# A nanobody interface on a Gemella PTS EIIA domain

The starting nanobody covered a mixed surface of helix, strand and loop on a PTS EIIA type-2 domain-containing protein from Gemella. Arginines and aliphatic side chains lined the helical part, which adjoined a strand histidine and a stretch of partly hydrophobic loop.

Target sequence: MAMKFRVFNNEKKVRLEDIYIDVARYLESNSWIFSKQIFLKDLETREELGCIKVDENFYLPHLVNNNIKENIVVRVDDFEDDVLFILIKENDKEAENKARNIVRNLLIENKRNIILKSNKKKFEEISKYV

Starting nanobody (VHH): QVQLQESGGGLVQPGGSLRLSCAASGLTFKIFAMSWYRQAPGKERELVATTDDSDGSTQYADSVKGRFTISRDNAKNTVSLQMNSLKPEDTAVYYCNLITERDLFFRFYWGQGTQVTVSS

Residues are numbered sequentially along each chain, not by an antibody scheme. All structures and binding changes were computed by a model rather than measured. Each mutant was built on, and compared with, the working design, meaning the best one up to that point.

## 1. F32Q + L104M

Predicted affinity decreased. Binder F32 in CDR1 had lain against target R100, V103 and R104, which glutamine only grazed. In CDR3, methionine kept the leucine's contacts with target V64, E96 and R100 but lost I88 and A99, while binder I99 gained target V103. Thinner packing at either changed position could explain the decrease.

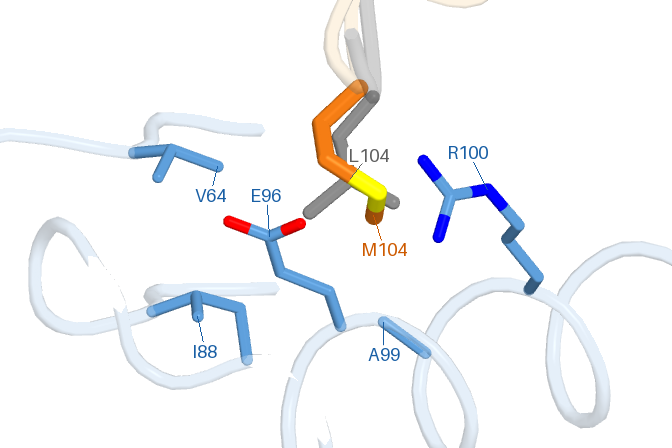
L104M beside target V64, I88, E96, A99 and R100, with the old side chain gray, the new one orange and target residues blue. The close-ups each come from a single predicted structure, whose polar contacts are dashed; some don't hold up in repeat predictions, and the text doesn't count them.

## 2. T50E + F106I

This mutant ranked far worse, and no reliable binding pose emerged. Binder F106 in CDR3 had packed against target H62, R100 and V103, with backbone hydrogen bonds to R46 and H62. T50 in CDR2 had lain at the edge of target L107. Losing the ring, placing a charge near a leucine, or both may have been responsible.

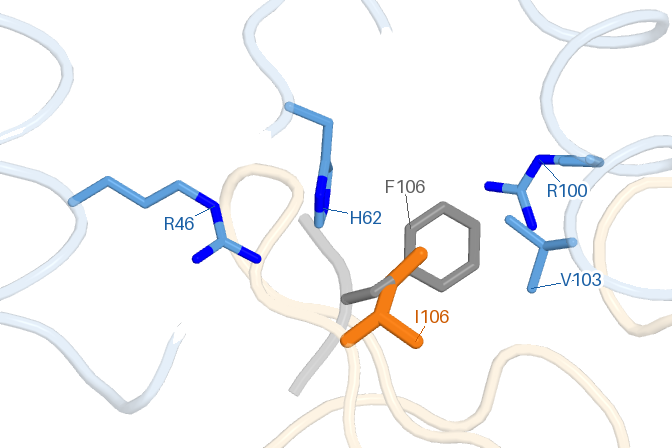
F106I with target R46, H62, R100 and V103.

## 3. F32V + R107K

Predicted affinity was lower. Valine at binder position 32 only brushed target R104, leaving the phenylalanine's patch largely uncovered. Lysine in CDR3 preserved the charge of binder R107 but not its hydrogen bond to the backbone of target L49. The two losses could not be separated.

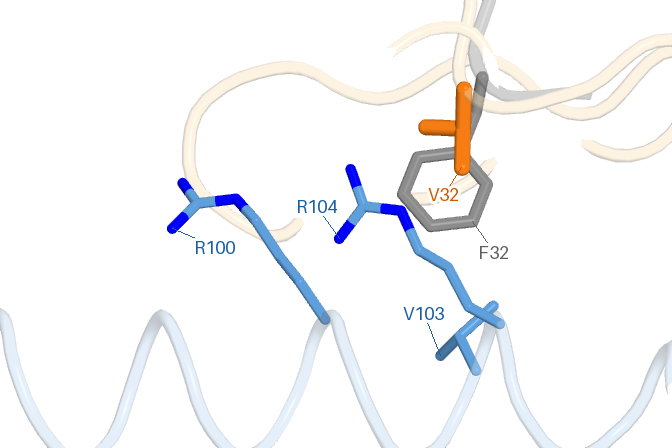
F32V with target R100, V103 and R104.

## 4. F106T + F108V

Predicted affinity fell sharply, and the complex could not be modelled with confidence. Binder F108 had rested on target loop residues K53, V54 and L60, while F106 bridged H62 and the helix. Two short, branched side chains probably could not fill the space of these CDR3 rings.

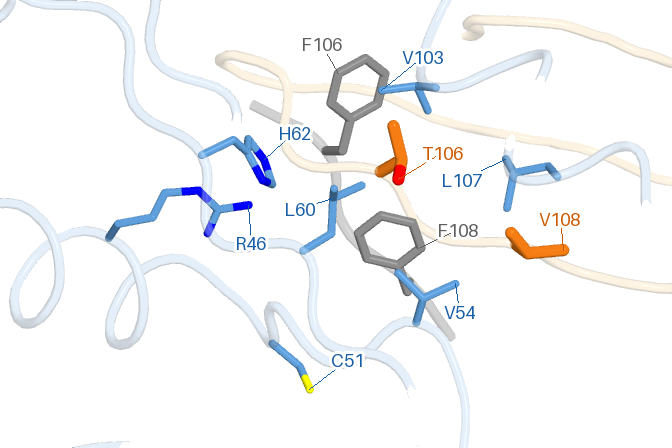
F106T + F108V with target R46, C51, V54, L60, H62, V103 and L107.

## 5. L104A + F105Y

Predicted affinity increased, and this mutant became the working design. Alanine retained only target E96 from the leucine's broad set of contacts. Binder residue 105 shifted from target L49 to R46 and V64, hydrogen bonding to the V64 backbone. The smaller neighbor may have made room for the tyrosine, although neither change was tested alone.

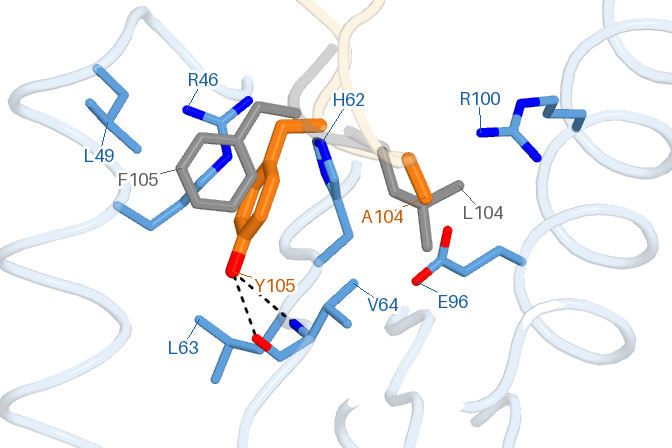
L104A + F105Y with target R46, L49, H62, L63, V64, E96 and R100.

## 6. Y105W

Predicted affinity was essentially unchanged, so tyrosine stayed. Tryptophan kept target R46 and exchanged V64 for L49 and C51. Hydrogen bonds from binder F106 to target R46 and from binder R107 to target L49 also disappeared. Either the new packing compensated or those bonds contributed little.

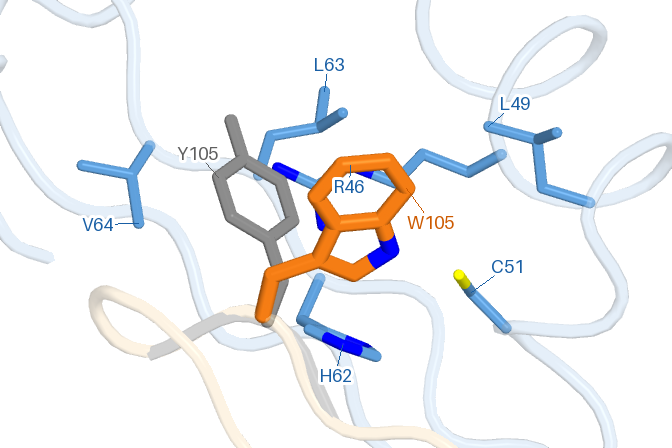
Y105W with target R46, L49, C51, H62, L63 and V64.

## 7. F32I + F108L

This pair was far inferior by the score and gave no dependable pose. Binder F32 had covered target R100, V103 and R104, and F108 had covered V54 and L60. Both replacements were hydrophobic, suggesting that ring size or shape mattered at one or both sites.

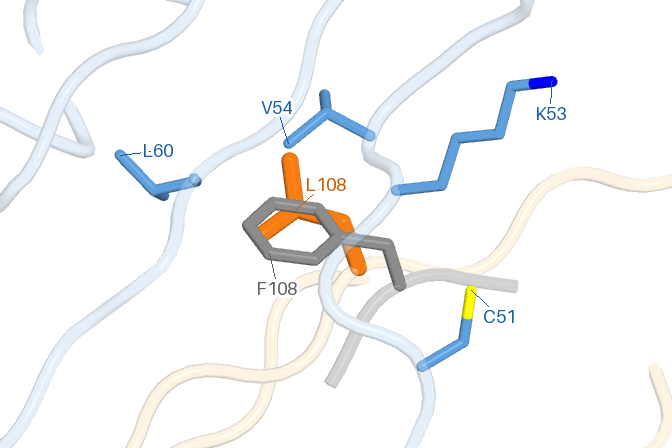
F108L with target C51, K53, V54 and L60.

## 8. D52F

This single CDR2 change was expected to enhance affinity and was carried forward. Aspartate had formed a salt bridge with target R104, whereas phenylalanine packed against R104, L107 and I108. The arginine found other partners, forming a salt bridge with binder D55 and a hydrogen bond with S57, and binder T50 settled against target L107. The interface apparently gained nonpolar contact while keeping the arginine's charge satisfied.

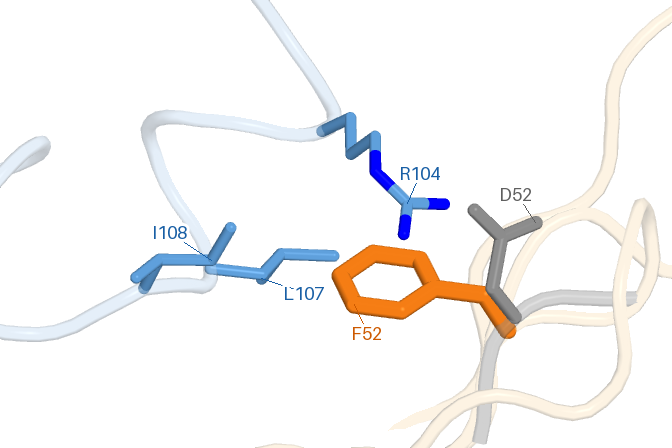
D52F with target R104, L107 and I108.

## 9. F106L

Predicted affinity decreased. Leucine kept the backbone hydrogen bond to target H62 and the contact with V103, but lost the bond to R46 and the packing against H62 and R100. Binder Y105 picked up target H62, without offsetting the loss. This isolated change suggested that the flat ring suited the space between histidine and arginine better than an aliphatic group did.

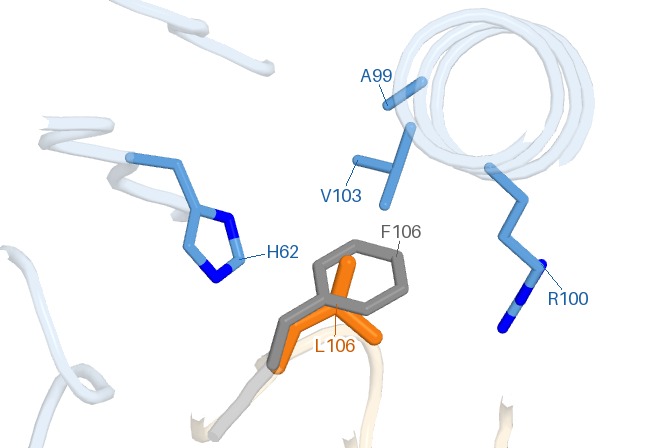
F106L with target H62, A99, R100 and V103.

## 10. F52Y + R107I

The mutant ranked level with the working design and was not adopted. Tyrosine kept target R104 and L107 and added a hydrogen bond to the R104 backbone, but lost I108. Isoleucine packed on target L49 and G50, where binder R107 had only skimmed L49 and C51. Binder D62 lost both a backbone hydrogen bond and a like-charge contact with target E109. These shifts brought no net gain.

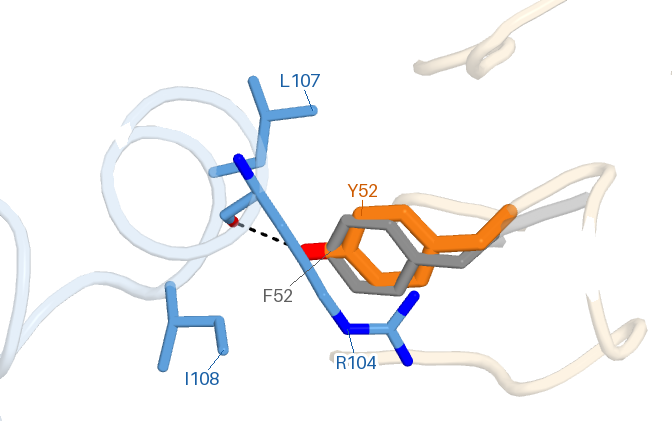
F52Y with target R104, L107 and I108.

## 11. F52I

Predicted affinity held steady, and phenylalanine was retained. Isoleucine packed only against target R104, giving up L107 and I108 at no evident cost. The earlier benefit at binder position 52 may therefore have come from replacing aspartate with a bulky, uncharged group, rather than from the ring itself.

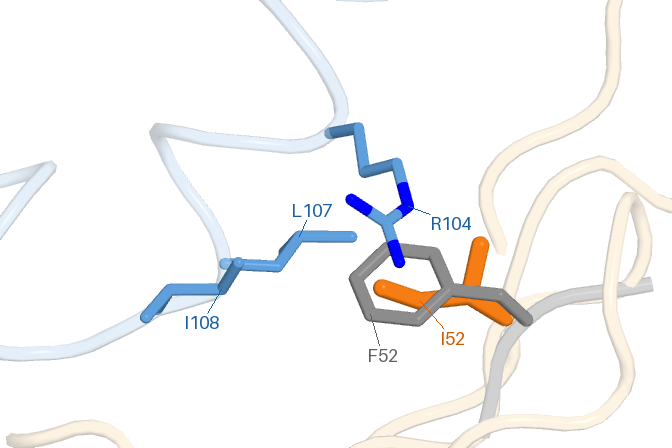
F52I with target R104, L107 and I108.

## 12. D103W

The ranking barely moved, and the change was dropped. Tryptophan removed a CDR3 negative charge near target E96 but made only glancing contact with V64 and R100. Binder R45 gained a salt bridge to target D55, while binder F106 lost its bond to target R46 and binder W110 its packing on target V54. Any relief of repulsion seemed small or offset.

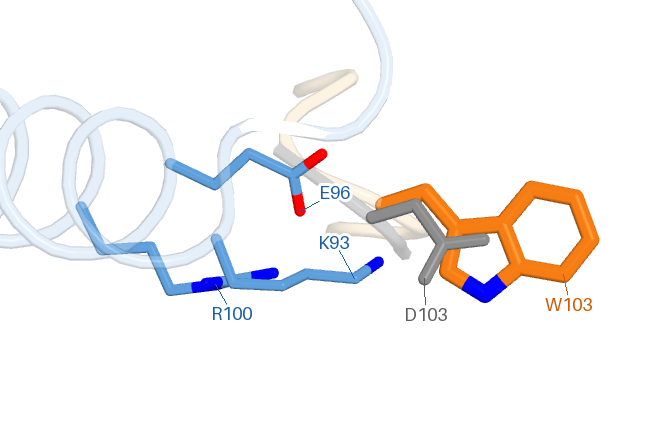
D103W with target K93, E96 and R100.

## 13. D55N + A104T

Predicted affinity was comparable, leaving the working design in place. The salt bridge from binder D55 to target R104 became a hydrogen bond, and binder S54 supplied another. Threonine added packing on target V64 and hydrogen bonds to E96 and R100. New polar contacts may have balanced the lost charge pair.

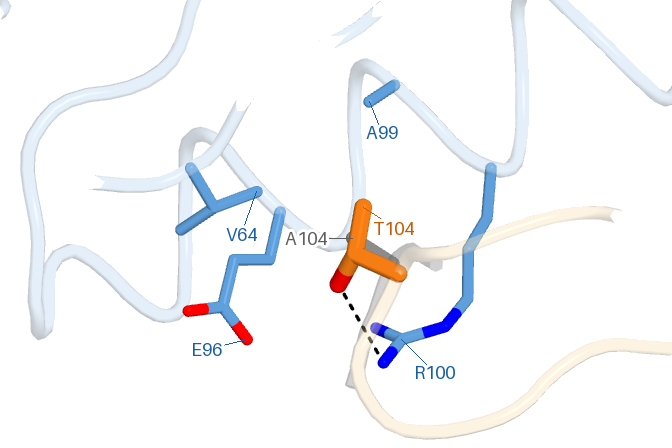
A104T with target V64, E96, A99 and R100.

## 14. K30P + Y105I

Predicted affinity was higher, and both changes entered the working design. Binder position 30 in CDR1 had no persistent target contact as either residue. Y105, by then modelled against target R46 and L49, gave way to an isoleucine against V64. An aliphatic match with valine or a proline-stiffened CDR1 might have helped, but the contacts alone did not explain the gain.

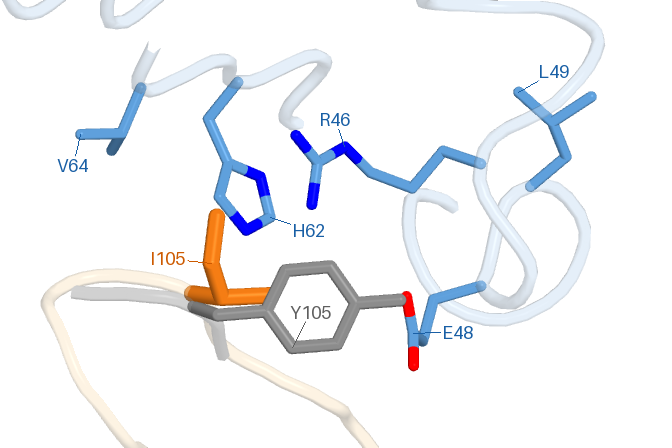
Y105I with target R46, E48, L49, H62 and V64.

## 15. I99A

Predicted affinity stayed about the same, and isoleucine was kept. Alanine in CDR3 nearly lost contact with target L107, but binder F32 took up packing there, perhaps compensating. Binder Y37 gained a hydrogen bond to target R112. One like-charge pairing disappeared (binder D103, target E96) as another appeared (binder E46, target E109).

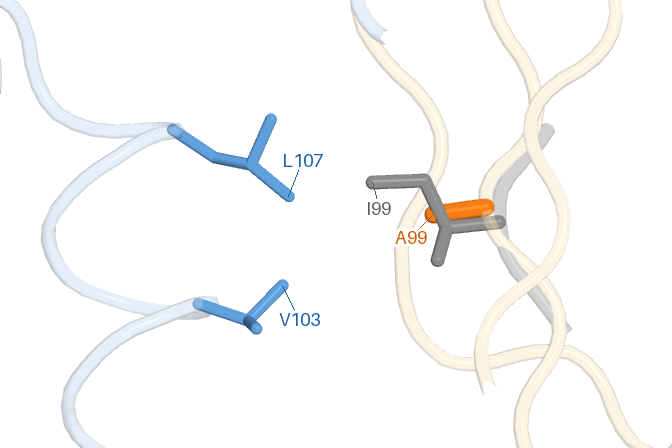
I99A with target V103 and L107.

## Final design and target preferences

The best design was mutant 14, which differed from the start by K30P + D52F + L104A + F105I. It ranked far better than the starting nanobody, and its interface was predicted with confidence.

Final sequence: QVQLQESGGGLVQPGGSLRLSCAASGLTFPIFAMSWYRQAPGKERELVATTFDSDGSTQYADSVKGRFTISRDNAKNTVSLQMNSLKPEDTAVYYCNLITERDAIFRFYWGQGTQVTVSS

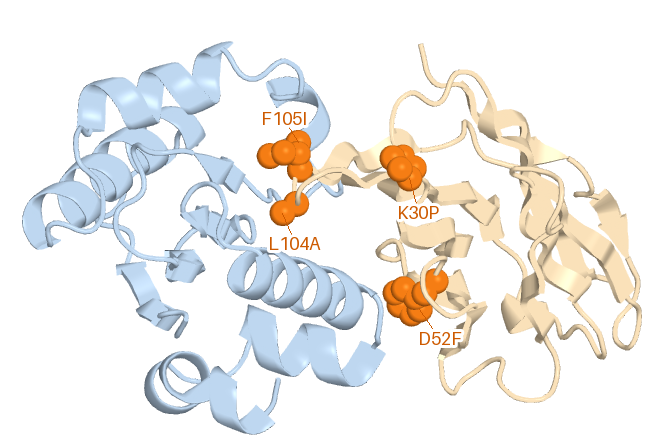
The final complex, with the target pale blue, the binder pale orange and side chains that differ from the start as orange spheres.

The predictions favored an aromatic core, with binder F106 against target H62, R100 and V103, F32 against R100, V103 and R104, and F108 against V54 and L60. The evidence was clearest for F106, since the other two were changed only in pairs. They also favored a bulky, uncharged residue at binder position 52, beside target R104 and L107, and a small residue at 104 paired with isoleucine at 105 near target V64, the latter tested only alongside P30.

Polar contacts surrounded this core. Binder D55 and S57 engaged target R104, binder E101 paired with target R100, and binder W110 bonded to the backbone of target V54, although E101, S57 and W110 were never varied. Binder positions 99 and 103 tolerated the changes tried. On these predictions, the main things to avoid are returning aspartate to position 52 and replacing the rings at 32, 106 or 108 with smaller aliphatic or polar side chains.